# Nanobody variants against Marinomonas YfcL

The target was the YfcL protein from Marinomonas: MTLNFSERADQLTDQLRIIEHESHDSDELFYCAYILGLLGLHSSVEGDGSLTFDQYFYNELQATISAENLTEEDRAAINTLWKKVTT

The starting nanobody, numbered sequentially along its chain, was: EVQLLESGGGEVQPGGSLRLSCAASGFIRGISLWSWYRQAPGKQREWVSTIISPSSIQYAESVKGRFTISRDNAKNTLYLQMSSLRAEDTAVYYCAKEIIIPIGRGQEWVAYWGQGTLVTVKP

Predicted structure:
């Protein structure tokens, strides 16, 4: 059973907020805020049933991090964080 | 420091087509939204279209089906393909790049604007 897009986005936001709250690492704080910002931009999107929110958002995340001025280490860390909160 | 430079404006007959470009220089570590706006003489600036990614695109109702927004990430360039142009499309077209910048436990929003490029649809 799949949560609707807004419910799943809220769930992921809550998980990231916990990590952000407990973190003392400035890079981890950057990666949390990065995904949180992108979640906010996509939280009002309604699915058409063809993808889960996680599949939709993963595609958006890859497109975004590939286009932005990030190091390869940043991209890897953002992806690791995404996997952590989605599994 | 992001700088935006539009090009591709000009005069066109009704029903014609133009392709606008917006080249960006400089980068800020953050999340970018790219948009086109337009301003006709004596009117308020009007939102036209926004792209976050190839699958997350929005258009104003007045341009749906006639305009296509796209971006070329390798060239750091935004495009607007305009077709079926009408007299009411006459305006100065501006590109905008909004960047969400993660900072500590928060975020900042910054916006950059181009100088505009004039599109005139002749009667």

All structures and outcomes here were computed, and nothing was measured in an assay.

## L33D/I52L

With the starting design as our reference, the first mutant carried L33D/I52L. Binder L33 in CDR1 and I52 in CDR2 had both rested against target L41. The pair was predicted to diminish binding. No reliable complex emerged, but a charged aspartate would plausibly be a poor neighbour for that leucine.

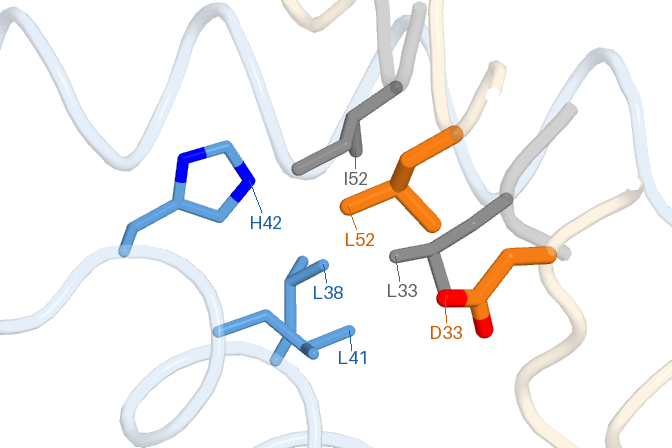
L33D/I52L near target L38, L41 and H42, with old side chains gray, new ones orange and target residues blue. These views use one predicted model apiece and draw its polar contacts as dashes; the description keeps to bonds found in a majority of the models.

## S32R

S32R replaced a CDR1 serine that hydrogen-bonded to target E68 through both backbone and side chain. Predicted binding diminished sharply, and the binder could not be placed with confidence. Arginine beside glutamate may sound attractive, but it was probably too long to reproduce serine's close-range bonds.

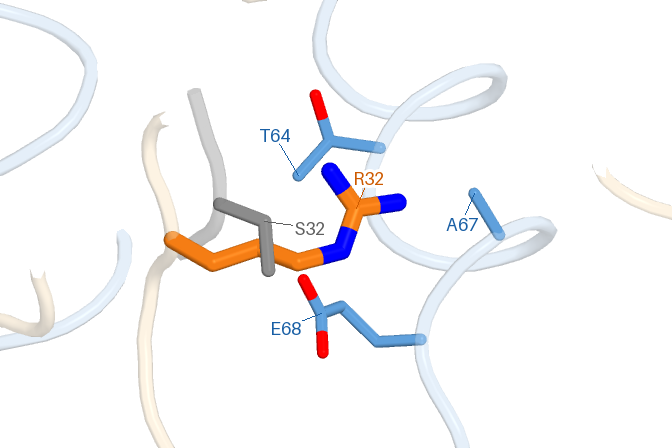
S32R beside target T64, A67 and E68.

## Q107G

Over in CDR3, Q107G removed a side chain that hydrogen-bonded to the backbone of target A33. This edit was predicted to diminish binding. The pose was uncertain, though losing the amide and loosening the loop could both have contributed.

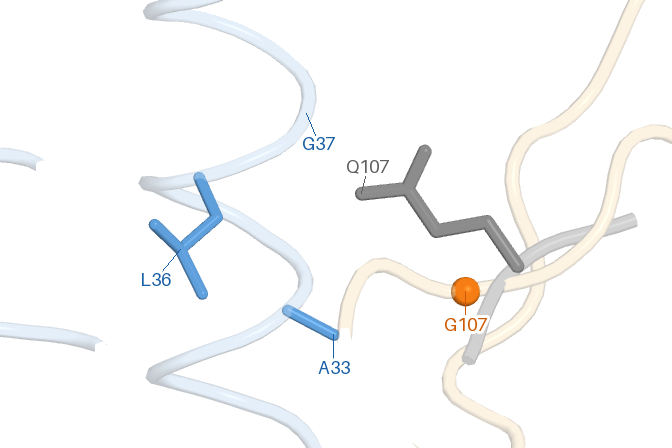
Q107G with target A33, L36 and G37.

## P102E/G106L

Next came P102E/G106L, also in CDR3. The proline had sat against target F30, A33 and Y34, while the glycine only grazed A33. Together, the edits were predicted to diminish binding greatly. Without a trustworthy pose, we could suspect either the charge against a nonpolar patch or the added bulk in the loop.

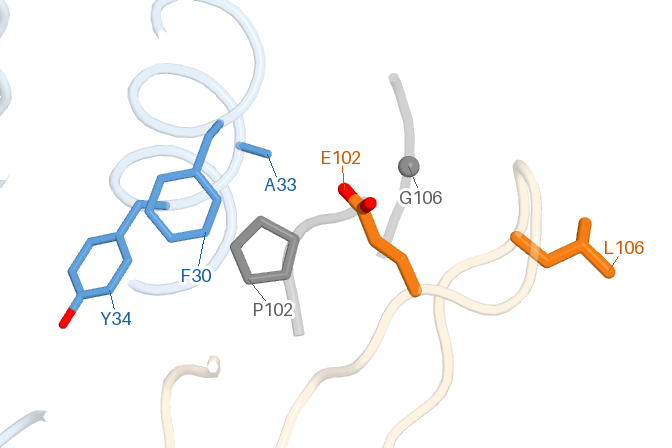
P102E/G106L laid onto the earlier design's pose, near target F30, A33 and Y34.

## P102M

P102M changed that proline alone, offering its partners, target F30, A33 and Y34, a flexible nonpolar side chain. The prediction was diminished binding, with no dependable structure. Hydrophobic character alone was apparently not enough here.

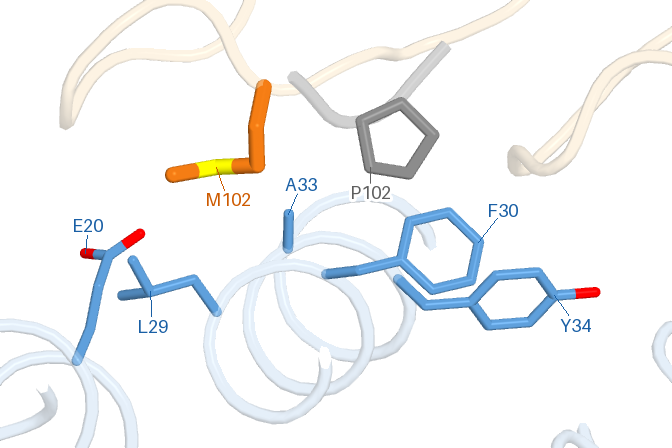
P102M among target E20, L29, F30, A33 and Y34.

## P102V

What about a residue nearer to proline's size? P102V put valine at the position facing target F30, A33 and Y34. It too was predicted to diminish binding, and its placement was unresolved. Taken with methionine, this suggested that proline's ring supplied a particular fit or held CDR3 in shape.

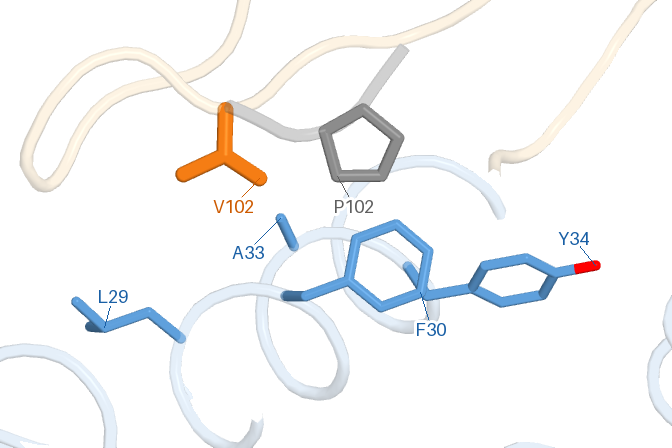
P102V facing target L29, F30, A33 and Y34.

## S32T/I52M

S32T/I52M altered the binder serine that bonded to target E68 and the isoleucine that touched target L41. Computed binding diminished, and no new contacts could be assigned. Threonine's extra methyl might have disturbed the hydrogen bonds, but its effect could not be separated from methionine's.

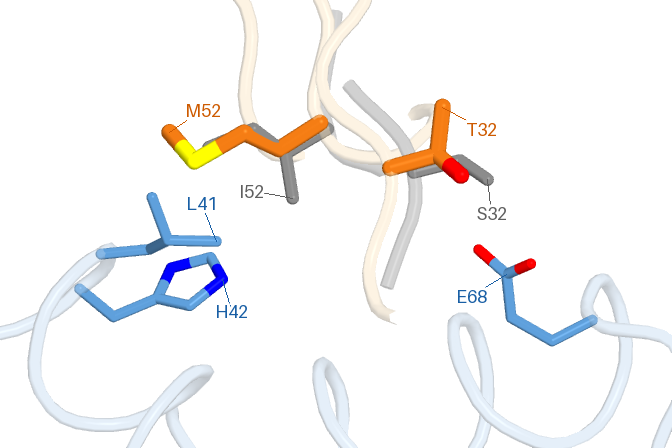
S32T/I52M with target L41, H42 and E68.

## R105G

Binder R105 reached from CDR3 to the backbone of target E20 and S23, forming hydrogen bonds while lying against E20 and L29. R105G took that side chain away and was predicted to diminish binding. The complex was poorly defined, presumably because glycine could replace neither the bonds nor the packing.

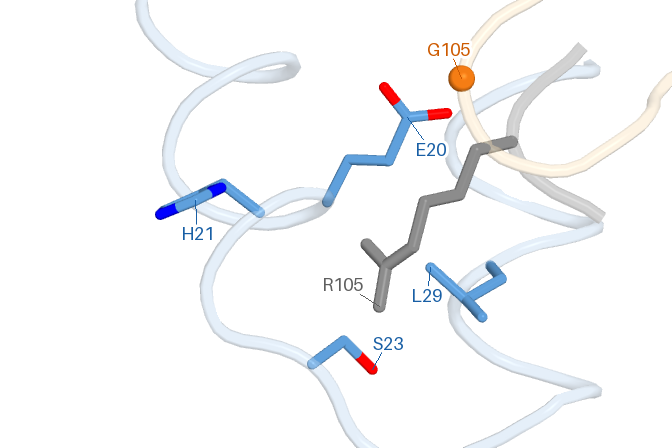
R105G near target E20, H21, S23 and L29.

## I52L

Here we had I52L by itself, rearranging the branches of a binder side chain that touched target L41. Predicted binding was essentially unchanged, so the starting design remained the reference. Leucine kept the L41 contact and also reached target H42. This tolerance pointed to L33D as the likely problem in the first mutant.

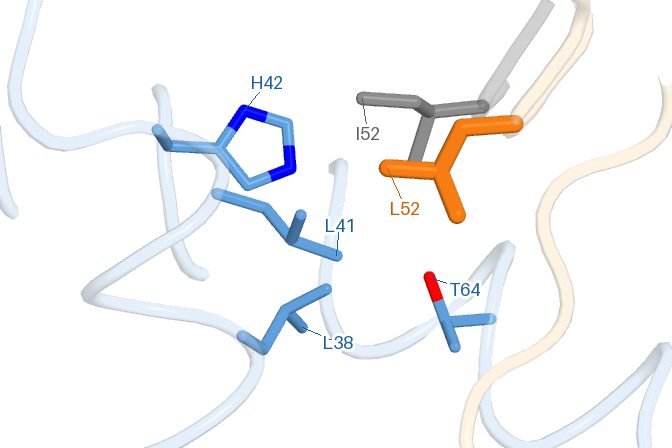
I52L with target L38, L41, H42 and T64.

## R29L/G104I

R29L/G104I involved two loops. In CDR1, R29 had leaned on target F30 and L70 and formed a salt bridge with D74; in CDR3, G104 had just brushed target E20 and L29. The mutant left predicted binding about level and was not carried forward.

Binder L29 retained the F30 and L70 contacts without the salt bridge, and I104 met the target's own L29. Binder I31 and Q107 also gained contacts with target T64 and G37, respectively. Extra packing may have offset the lost charge pair.

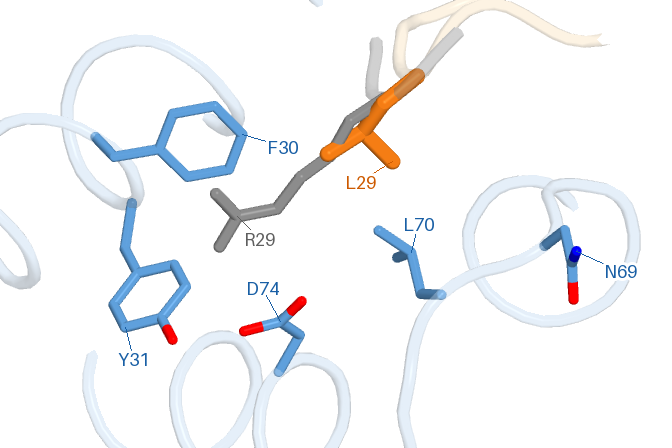
R29L among target F30, Y31, N69, L70 and D74.

## R105N

R105N put a short polar residue in place of the binder arginine that spanned target E20, S23 and L29. Binding was predicted to diminish, and no pose was convincing. Asparagine can donate hydrogen bonds, but like glycine it probably lacked the necessary reach.

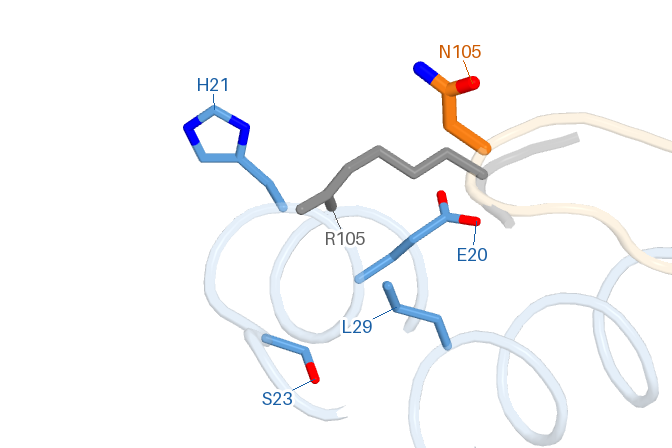
R105N beside target E20, H21, S23 and L29.

## G30Y

G30Y added an aromatic ring at a CDR1 position that had only skimmed target Y34 and E68. The edit diminished predicted binding and left the binder's position unclear. There may have been no room for a ring, or the loop may have needed a backbone shape that glycine adopts easily.

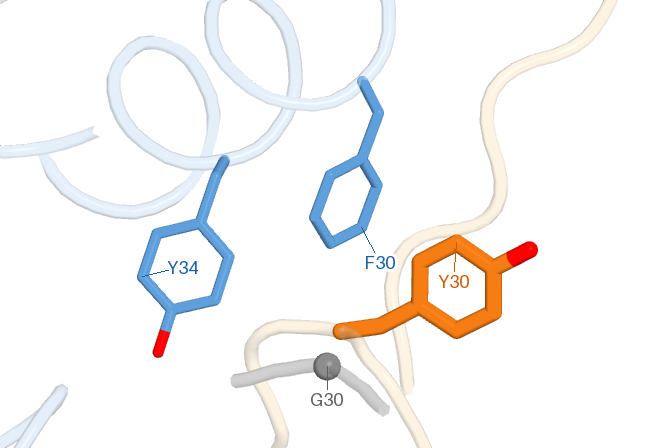
G30Y near target F30 and Y34.

## R29N

R29N brought us back to the binder arginine that contacted target F30, L70 and D74. Asparagine was predicted to diminish binding, with no reliable contacts to inspect. It offered neither a charge nor much nonpolar surface. Leucine had at least preserved the latter, although the accompanying G104I clouded that comparison.

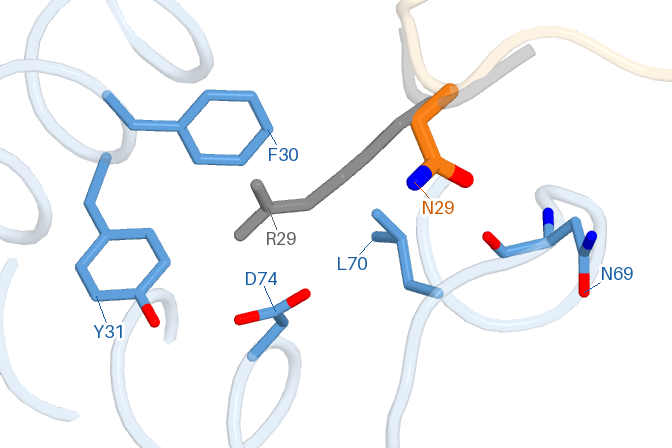
R29N with target F30, Y31, N69, L70 and D74.

## G106S

G106S gave a small polar side chain to the CDR3 glycine that lightly touched target A33. Predicted binding diminished, and the modelled complex was too uncertain to interpret. So faint a contact hardly explained the loss. Both mutants that replaced this glycine fared worse, which hinted that the loop relied on its backbone freedom, although the earlier one also carried P102E.

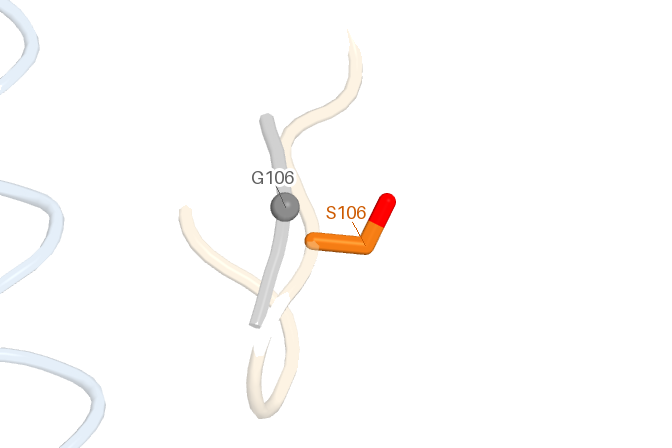
G106S, with no target residue close enough to be drawn.

## S55G

In CDR2, S55G removed a hydroxyl that hydrogen-bonded to target E60. This was predicted to boost binding, and the mutant became the reference. Glycine made only glancing contact with E60, so the contacts did not explain the gain. One possibility was that it let the loop turn with less strain.

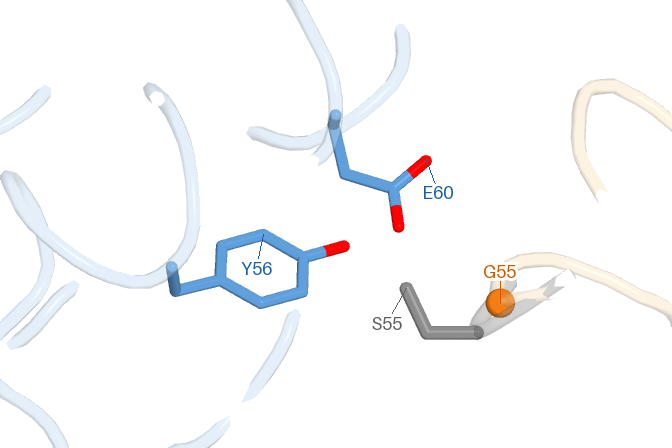
S55G near target Y56 and E60.

## I31L

With S55G in place, I31L changed a CDR1 side chain that lay against target Y34, G37 and L38. The swap was predicted to diminish binding, so isoleucine stayed.

Leucine touched the same three residues, but contacts shifted elsewhere. Binder R29 gained a salt bridge with target D27, and the backbone of binder G106 bonded to target E20. Meanwhile, binder R29, I100 and P102 lost their packing against target L70, L41 and Y34, respectively. The different branching may have nudged the binder out of a snug fit, at a cost the new polar contacts could not repay.

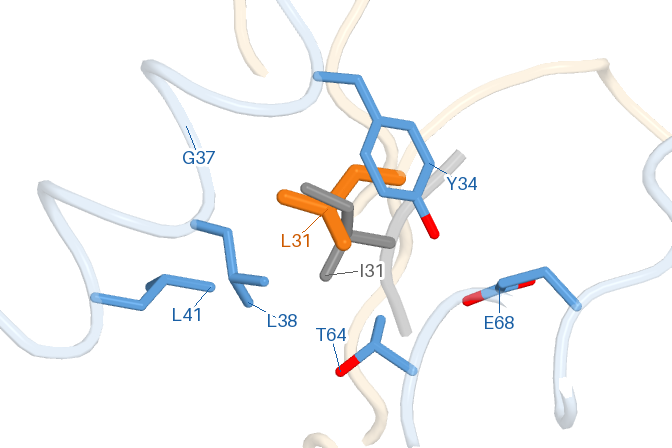
I31L among target Y34, G37, L38, L41, T64 and E68.

## I52L/S56Y

I52L/S56Y made two CDR2 edits on the S55G reference. Binder I52 had rested on target L41, while S56 had scarcely reached target H42 and E60. The combination boosted predicted binding, and both edits were carried forward.

Binder L52 now met target L38, L41 and H42, and the new tyrosine lay against L41 and H42. Nearby, binder P54 touched target A63, and the backbone of binder G55 hydrogen-bonded to target E60 and the target's own Y56. Binder Q107, however, lost its bond to target A33. Since I52L alone had been neutral, the broad tyrosine ring seemed the likelier source of the gain. That earlier mutant lacked S55G, though, and S56Y was never tried alone.

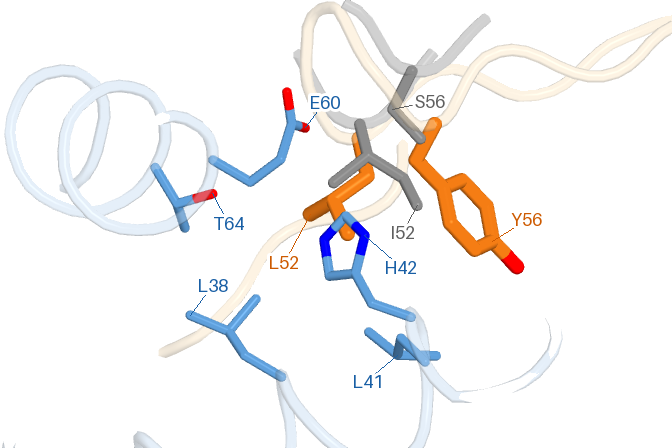
I52L/S56Y with target L38, L41, H42, E60 and T64.

## I100L

On this new reference, I100L altered a CDR3 isoleucine that had been in contact with target L41. It was predicted to boost binding, and the mutant took over as the reference.

Leucine settled against target G37 instead. Binder Q107 recovered its hydrogen bond to the backbone of target A33, while binder L52 gave up its contacts with target L38 and H42. A glycine leaves a shallow hollow on a helix, and leucine, which branches farther from the backbone than isoleucine, may have filled it more comfortably.

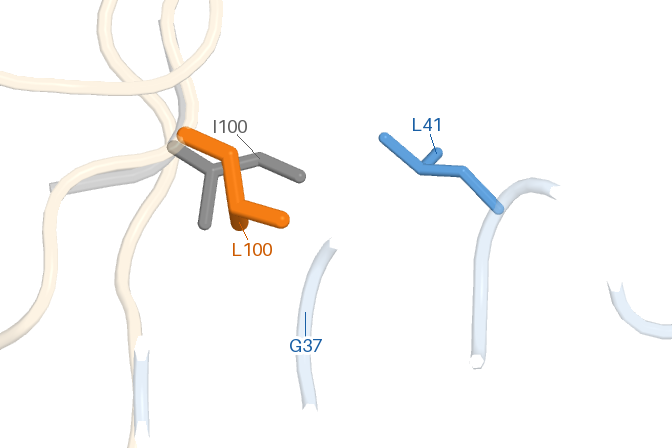
I100L beside target G37 and L41.

## R29I/P54R

R29I/P54R removed an arginine from CDR1 and added one to CDR2. Binder R29 had lain against target F30 and L70 while pairing with D74, and P54 had touched target A63. Predicted binding diminished steeply, and neither edit was kept.

No credible pose was available to separate their effects. Isoleucine could not form the salt bridge, but R29L/G104I had managed without it. Its branched shape might have fitted poorly, or the long arginine at position 54 might have crowded the target helix and unsettled the CDR2 turn.

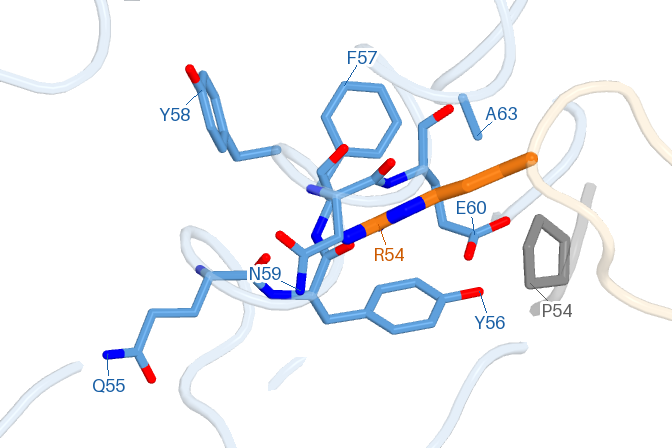
P54R laid onto the earlier design's pose, near target Q55, Y56, N59, E60 and A63.

## I52L/S55G/S56Y/I100L

The best design overall carried I52L/S55G/S56Y/I100L: EVQLLESGGGEVQPGGSLRLSCAASGFIRGISLWSWYRQAPGKQREWVSTILSPGYIQYAESVKGRFTISRDNAKNTLYLQMSSLRAEDTAVYYCAKEILIPIGRGQEWVAYWGQGTLVTVKP

Together, these edits were predicted to boost binding greatly over the start, and the interface was modelled with confidence.

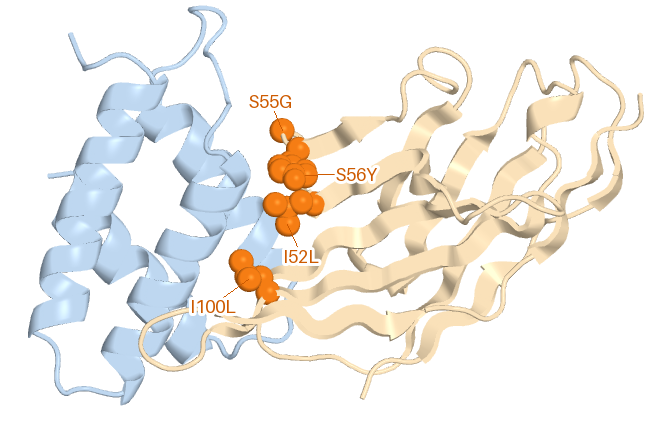
The whole final complex, with the target pale blue, the binder pale orange and the side chains that differ from the start as orange spheres.

So what did YfcL want from a binder? The predictions favored nonpolar cover along the helical surface from target F30 to H42. Binder I31, L100 and P102 covered the stretch through target L38, while binder L33, L52, Y56 and W109 gathered around target L41. Shape mattered as well as chemistry: isoleucine was preferred at position 31, leucine at 100 and proline at 102.

Around that core, the favored design kept polar side chains of suitable reach. Binder S32 and S53 bonded to target E68 and E60, the long R105 and Q107 reached the target's backbone, and R29 combined packing with a salt bridge to target D74. Glycine was favored at binder positions 30, 55 and 106, perhaps for the turns it permits. The predictions argued against enlarging those glycines or S32, shortening R105 or Q107, or putting asparagine at 29. Less directly, since the evidence came from paired edits, they also discouraged placing acidic side chains against the nonpolar core.